Designing a minibinder for magnesium-dependent phosphatase 1

Target, magnesium-dependent phosphatase 1: MARLPKLAVFDLDYTLWPFWVDTHVDPPFHKSSDGTVRDRRGQDVRLYPEVREVLGRLQGLGVPSAAASRTGEIEGANQLLELFDLVRYFVHWEIYPGSKVTHFERLQQKTGVPFSQMIFFDDERRNIVDVSKLGVTCIHVQNGMSLQTLTQGLETFAKAQSGS

Starting minibinder: QKEEYITAEEIREMIRRFERLRDRAKAAGNRKIYRKAQKLIERLRDLLSDNGDGRFSKQELDRFRDVFQFLLKLLEAAQ

A model of the two together, with the target as the first chain:
């Protein structure tokens, strides 16, 4: 029986959207009359194209999602989650500076999900190294989240469960 | 399809590029670009110190190159 994770955790910058929220763009953000999210300069801000489909697929599988970000641009990141209509996919979001070990300890406390039952998608290798030491199945994202990356990640998770 | 790795010296060179950009922004009185450059310098320094193995992905460094070019163009447009 293929095992699914009990929690899927996502980085934000360069995982759900192709920028660093604290440098490339200028919060606050707004949604224009045409539905486009823009920063203070009027610069378009967009998700990677398959992000909503990825989160919806996990929701359809009964796998809750959470966000974990090291950004110091906390208010801007929260605003983007709201403006992109992503909040409804997340049971929790941990957005603040520091090692993601802290983020994951708080997620475990809030959800009761053991680290070995979590999957984590992040674009930064240092986060992958640190969080994998907790026993979380970590997937290095290279070109933002996609359905392909999700499928491969779930396969990696299932293999990791069968090896124990 | 193995991820390419870069050296710590390549990261230090990127730090030096951002230090020059920061100094140019200060001379131009551009507080916003100055602060963004300083944040990126700090992020690169953290990357060096957090990853004691000295192995850094080319993809991570390319993102700093992209932001550098963006900020440089922005500074030059403001004259």
């Amino acid at each position: 029986m293929a095992r699914l994770p009990k929690l899927a955790v996502f980085d934000l910058d360069y995982t759900l959207w192709p920028f660093w929220v604290d440098t490339h763009v200028d919060p606050p953000f707004h949604k224009s009359s045409d539905g486009t999210v823009r920063d203070r300069r009027g610069q378009d801000v967009r998700l990677y194209p398959e992000v909503r489909e990825v989160l919806g697929r996990l929701q359809g599988l009964g796998v809750p999602s959470a966000a974990a970000s090291r950004t110091g641009e906390i208010e801007g990141a929260n605003q983007l989650l709201e403006l992109f209509d992503l909040v409804r996919y997340f049971v929790h979001w941990e957005i603040y500076p520091g090692s993601k070990v802290t983020h994951f300890e708080r997620l475990q406390q809030k959800t009761g999900v053991p680290f070995s039952q979590m999957i984590f998608f992040d674009d930064e290798r240092r986060n992958i190294v640190d969080v994998s030491k907790l026993g979380v199945t970590c997937i290095h994202v290279q070109n933002g989240m996609s359905l392909q990356t999700l499928t491969q990640g779930l396969e990696t998770f299932a293999k990791a469960q069968s090896g124990s | 399809q193995k991820e390419e790795y870069i050296t710590a010296e390549e990261i230090r060179e990127m730090i030096r590029r951002f230090e020059r950009l920061r100094d140019r922004a200060k001379a131009a009185g551009n507080r916003k670009i100055y602060r963004k450059a300083q944040k990126l310098i700090e992020r690169l320094r953290d990357l060096l110190s957090d990853n004691g193995d000295g192995r850094f992905s080319k993809q991570e460094l390319d993102r700093f190159r992209d932001v550098f070019q963006f900020l440089l163009k922005l500074l030059e447009a403001a004259q």

Every structure and binding outcome described here is a computed prediction, not a measurement.

1. Up, down or flat: how does K36H affect predicted binding? Down, by a long way. In the starting design, our first running best, K36 of binder helix 2 hydrogen-bonds to the backbone of target T23 and V25, rests against T23 and forms a salt bridge with D26. With histidine, no reliable complex emerges. This shorter, mostly neutral side chain probably cannot serve that cluster of oxygens.

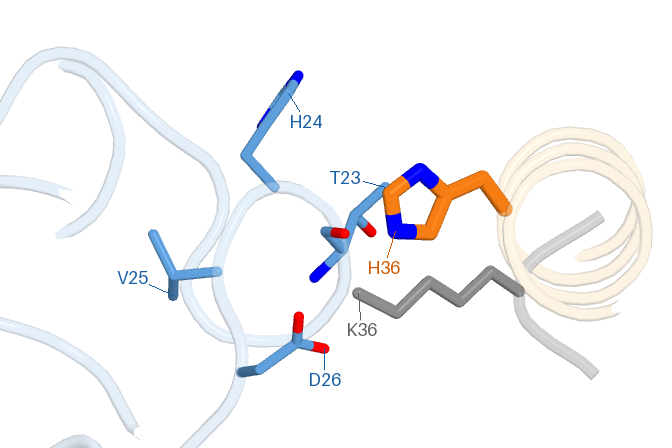
K36H beside target T23, H24, V25 and D26, with the old side chain gray, the new one orange and target residues blue. The close-ups each come from a single predicted structure, whose polar contacts are dashed; the description keeps to bonds found in a majority of the models.

2. Is the K36Q variant predicted to bind more strongly than the running best? No, far more weakly, and again its placement is uncertain. Glutamine can donate hydrogen bonds but has no charge to offer target D26. Both replacements suggest that this site needs lysine's reach and positive tip.

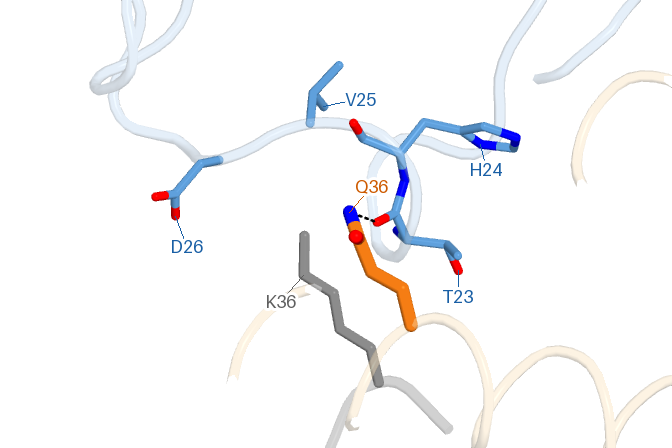
K36Q with target T23, H24, V25 and D26.

3. How is predicted binding affected by R43G with L47I, both in helix 2? Very negatively, and the binder finds no convincing position. R43 lies against target W20 and pairs with D22, while L47 has no lasting contact. Glycine removes the arginine side chain and tends to loosen helices, making it the likelier cause, though neither replacement is tested alone.

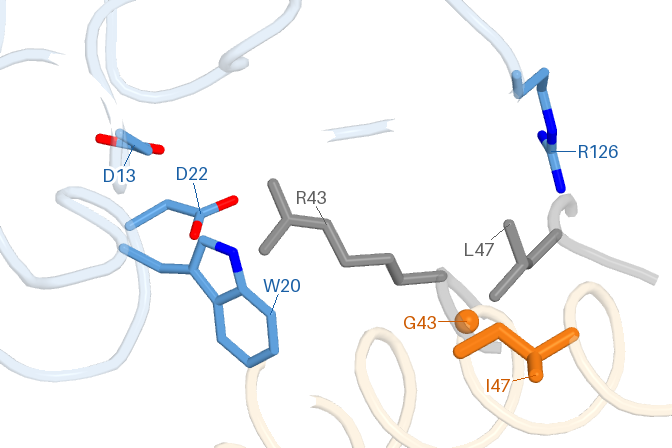
R43G and L47I with target D13, W20, D22 and R126.

4. Do E3R and K39R together move predicted binding up, down or neither? Neither. Near the binder's N-terminus, E3R gives up a salt bridge with target R125. In helix 2, K39R turns a glancing contact with target D22 into a hydrogen bond to its backbone. The loss and gain may cancel, or both may be minor.

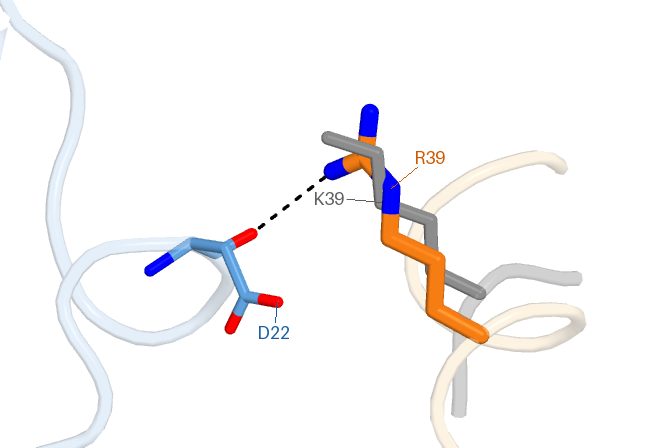
K39R with target D22.

5. Is the variant with L40P and F70Y a stronger predicted binder? No, about equivalent. In helix 2, L40 touches target W20 and T23, whereas proline keeps only T23, and binder K36 stops resting on T23. In helix 3, tyrosine sits against target H24 as phenylalanine does. Proline usually strains a helix, and the contacts do not explain why this pair is tolerated.

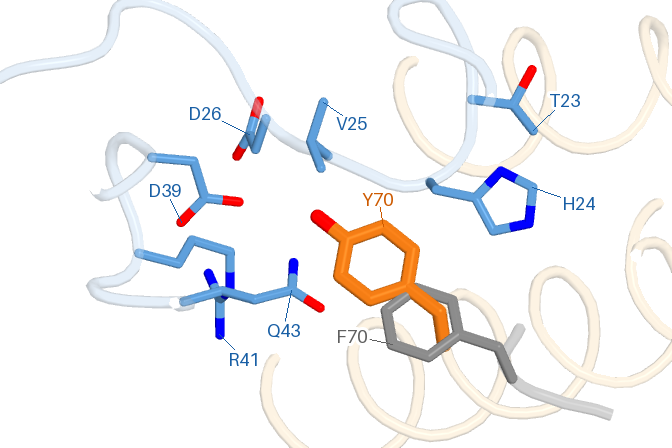
F70Y with target T23, H24, V25, D26, D39, R41 and Q43.

6. What do R63K and F70L, both in helix 3, do to predicted binding? They improve it greatly, and this variant becomes the running best. Lysine keeps arginine's contacts with target Y14 and W20 and its salt bridge with D123, but drops a hydrogen bond to the Q142 backbone. L70 still meets target H24, and binder R43 gains a salt bridge with target E124. The smaller side chains may let the helices settle better, but the credit belongs to the pair.

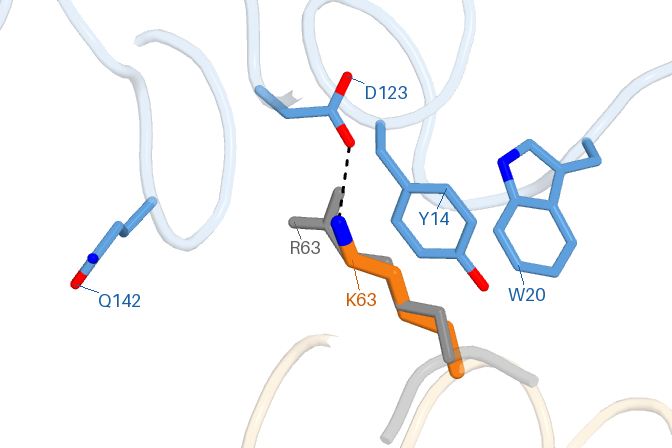
R63K with target Y14, W20, D123 and Q142.

7. Up, down or flat: where does predicted binding go with K32R and D53W? It stays flat. R32, in helix 2, lies against target D26 and forms a salt bridge with it, yet like lysine it remains near the positive target R40, which may offset the attraction. Binder loop position 53 makes no lasting contact as either aspartate or tryptophan.

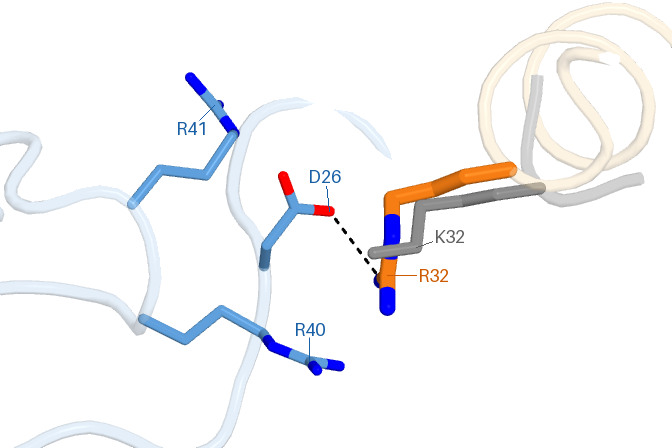
K32R with target D26, R40 and R41.

8. Do F64L and V67F give a stronger predicted binder than the running best? No, a much weaker one, with no dependable binding geometry. In helix 3, F64 rests on target W20, and V67 fits against T23 and H24. Leucine may cover W20 less well, phenylalanine may crowd the space that valine fills, or both.

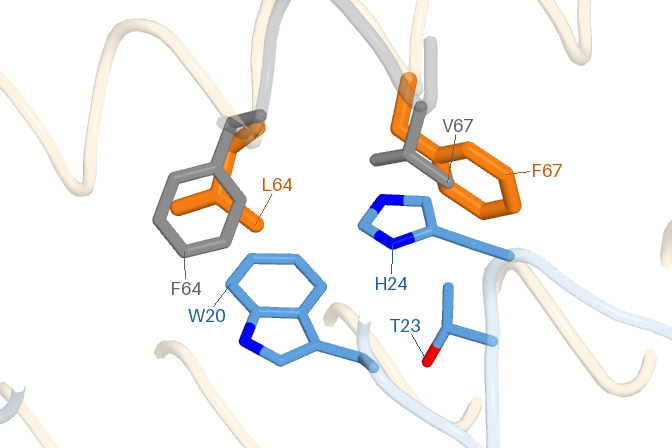
V67F and F64L with target W20, T23 and H24.

9. How does predicted binding respond to S49A with F64L? Very negatively, again without a trustworthy complex. S49, in helix 2, only grazes target R126, and alanine generally suits a helix. Suspicion therefore falls on the replacement shared with trial 8, which takes an aromatic ring away from target W20.

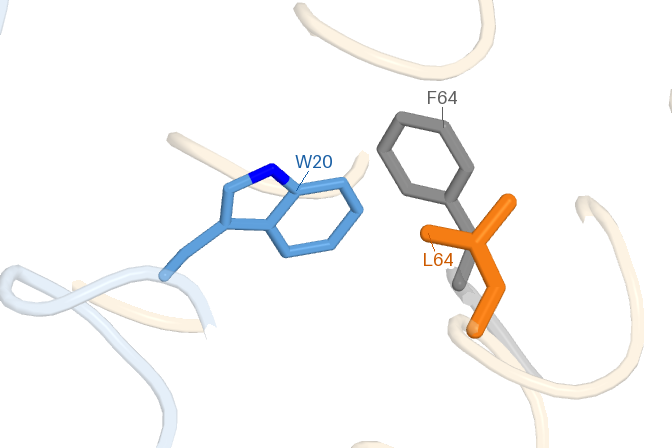
F64L with target W20.

10. Up, down or flat: how do K32T and V67L affect predicted binding? Down. Threonine removes the positive charge near target R40 and just brushes D26. Leucine keeps valine's contacts with target T23 and H24 and also reaches W20. Both changes look harmless, so the contacts alone do not account for the decline.

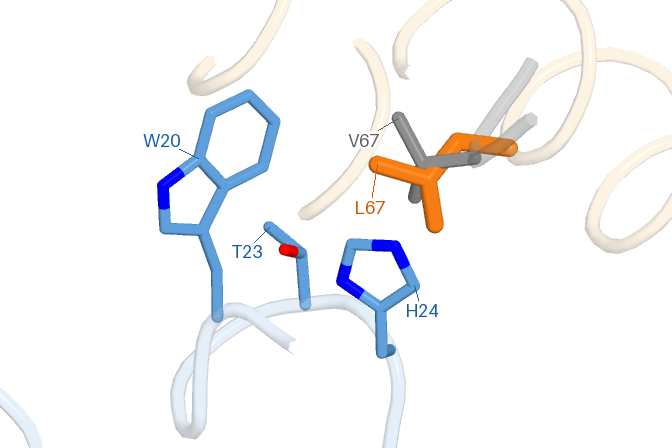
V67L with target W20, T23 and H24.

11. Is V67L alone predicted to strengthen binding? No, it weakens it, so this replacement could account for trial 10 without K32T. Leucine again adds target W20 to its contacts, and binder K39 comes to rest on target D22. More contact need not mean a better fit: the longer side chain may nudge helix 3 from its preferred position.

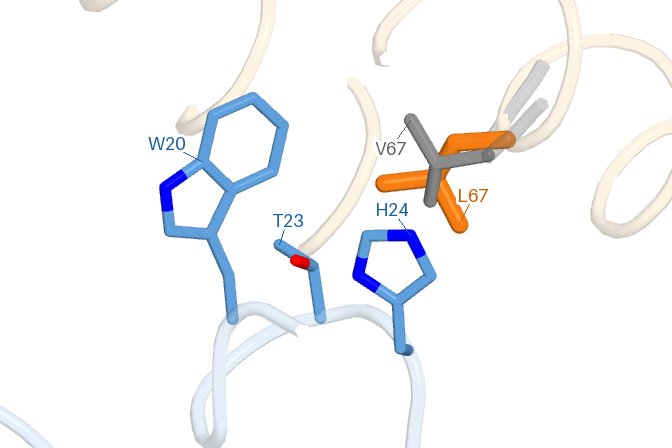
V67L with target W20, T23 and H24.

12. How is predicted binding affected by D53T with Q59N? It isn't, really. In the binder loop, T53 skims target R126, where aspartate has no steady partner. In helix 3, Q59 lightly touches target Q142 and N143, and the shorter asparagine reaches only Q142. Such marginal contacts seem to matter little.

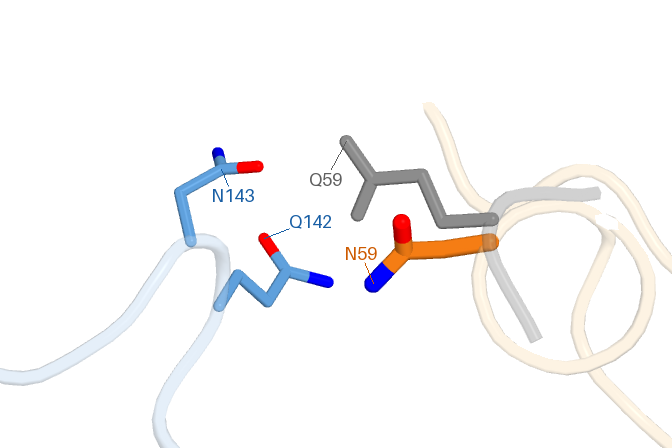
Q59N with target Q142 and N143.

13. Do L40P and F64L send predicted binding up, down or nowhere? Sharply down, leaving the binder's placement unresolved. L40 and F64 both contact target W20, and L40 also meets T23. An earlier design tolerates L40P in trial 5, so F64L is again the stronger suspect, although disturbing both W20 contacts may compound the damage.

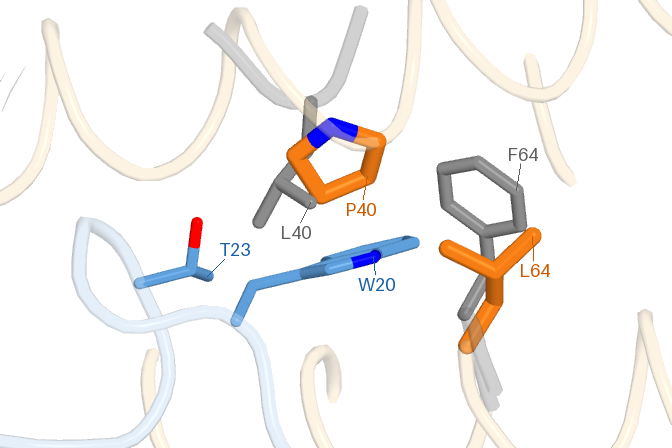
L40P and F64L with target W20 and T23.

14. Is the variant with K39H and L70D a stronger predicted binder? No, far weaker. Histidine, like lysine, scarcely reaches target D22. Aspartate loses most of leucine's contact with target H24, and binder K36 loses its hydrogen bond to the target V25 backbone. A short, negative side chain probably covers H24 poorly, though K39H may share the blame.

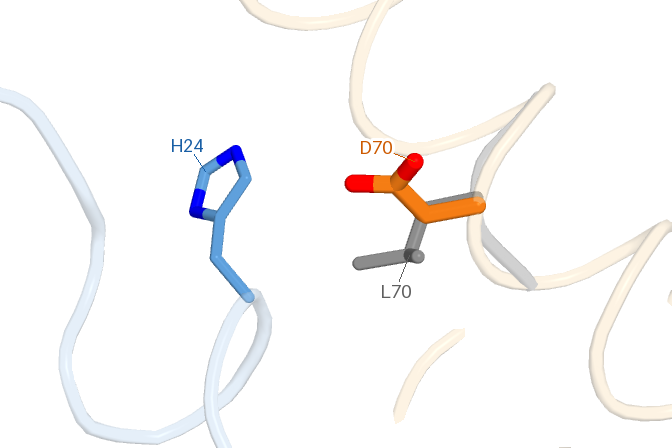
L70D with target H24.

15. How is predicted binding affected by F56Q? Positively, and this variant becomes the running best. F56, in the loop before helix 3, has no stable target contact, and glutamine only brushes target R125. Binder E60 also ends up near target D123, a pairing of like charges. These contacts do not explain the gain, which might come from a change in how the loop sits.

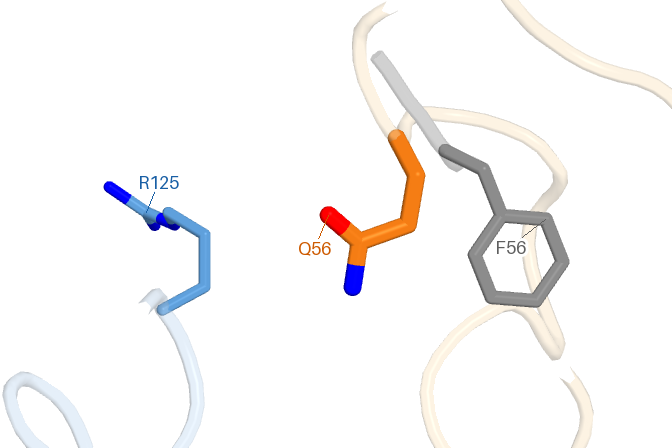
F56Q with target R125.

16. Up, down or flat: how do R43H and F64W affect predicted binding? Far down, with no credible arrangement of the complex. R43 and F64 both lean on target W20, and R43 also pairs with D22. Histidine is unlikely to keep that salt bridge, and tryptophan may be too bulky at 64. Either replacement could be responsible.

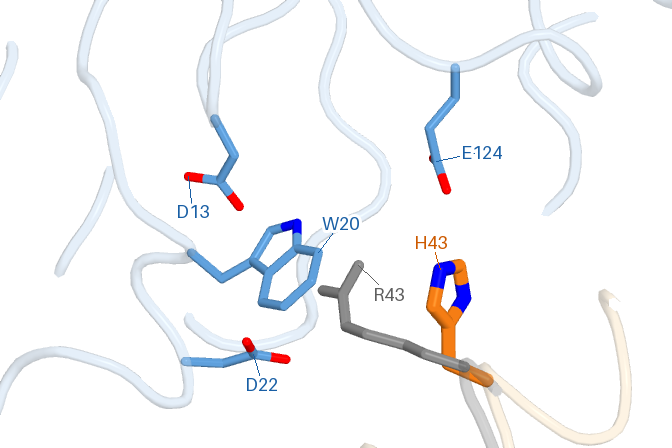
R43H, with the variant laid onto the earlier design's pose, beside target D13, W20, D22 and E124.

17. With Q56 in place, is V67L predicted to bind more strongly than the running best? No, more weakly. Leucine once more touches target W20 as well as T23 and H24, and this time binder L70 loses contact with H24. That fits the idea that extra length at 67 displaces helix 3.

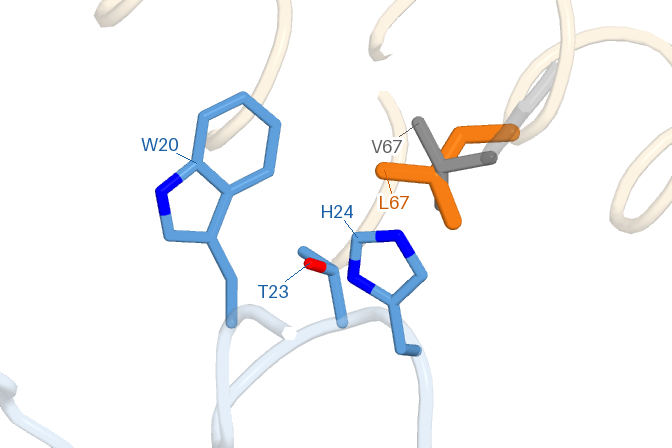
V67L with target W20, T23 and H24.

18. How is predicted binding affected by L70K? Hardly at all, so the running best stands. Lysine preserves leucine's contact with target H24 and adds a hydrogen bond to target Q43. Its long hydrocarbon stem probably substitutes for leucine in a way that aspartate cannot, while the new bond brings no evident benefit.

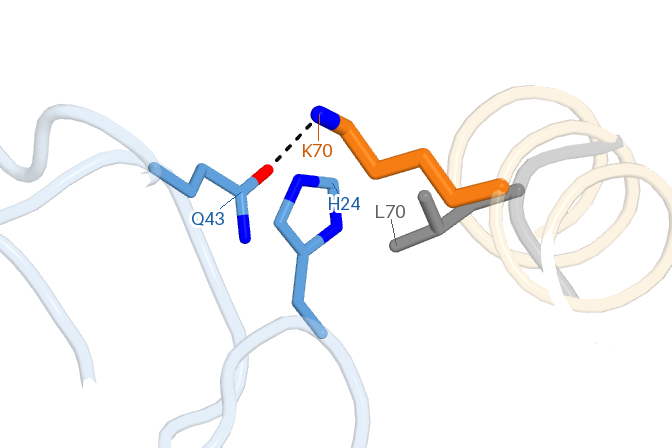
L70K with target H24 and Q43.

The best design overall comes from trial 15 and carries R63K, F70L and F56Q. It has a confidently modelled interface and is predicted to bind far better than the starting design.

Final minibinder: QKEEYITAEEIREMIRRFERLRDRAKAAGNRKIYRKAQKLIERLRDLLSDNGDGRQSKQELDKFRDVFQLLLKLLEAAQ

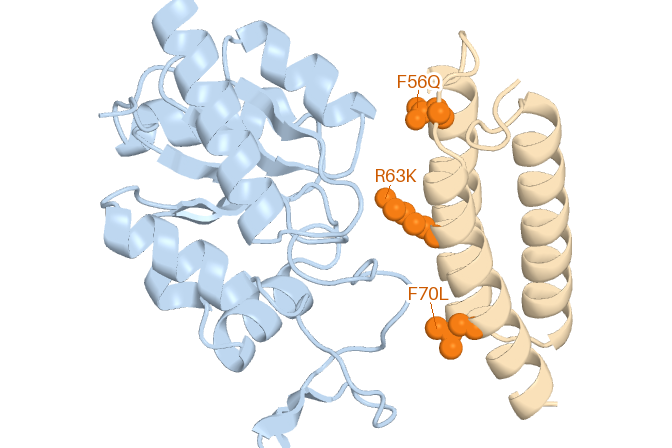
The whole final complex, with the target pale blue, the binder pale orange and the side chains that differ from the start as orange spheres.

What does this target want from a binder? The predictions favor long, positive side chains facing its acidic loops: binder K36 for target D26 and the T23 and V25 backbone, R43 for D22, and K63 for D123. The evidence is most direct for K36, the only one of these replaced alone. Binder D46 and D50 also pair with target R126 in the final model, although no trial tests them.

The predictions also favor a close fit around target W20, supplied by binder L40, R43, K63 and F64. Phenylalanine looks best at 64, though it is only ever changed alongside another residue. Against target T23 and H24, compact valine is preferred at binder position 67, while position 70 accepts leucine or lysine. In the binder loop, glutamine is favored over phenylalanine at 56.

The models argue against removing the charge at binder position 36 or lengthening the side chain at 67 and, less directly, against shortening R43, resizing F64 or putting aspartate at 70. Extra contacts at the rim, as at 32, 39 and 70, bring no predicted gain in these trials.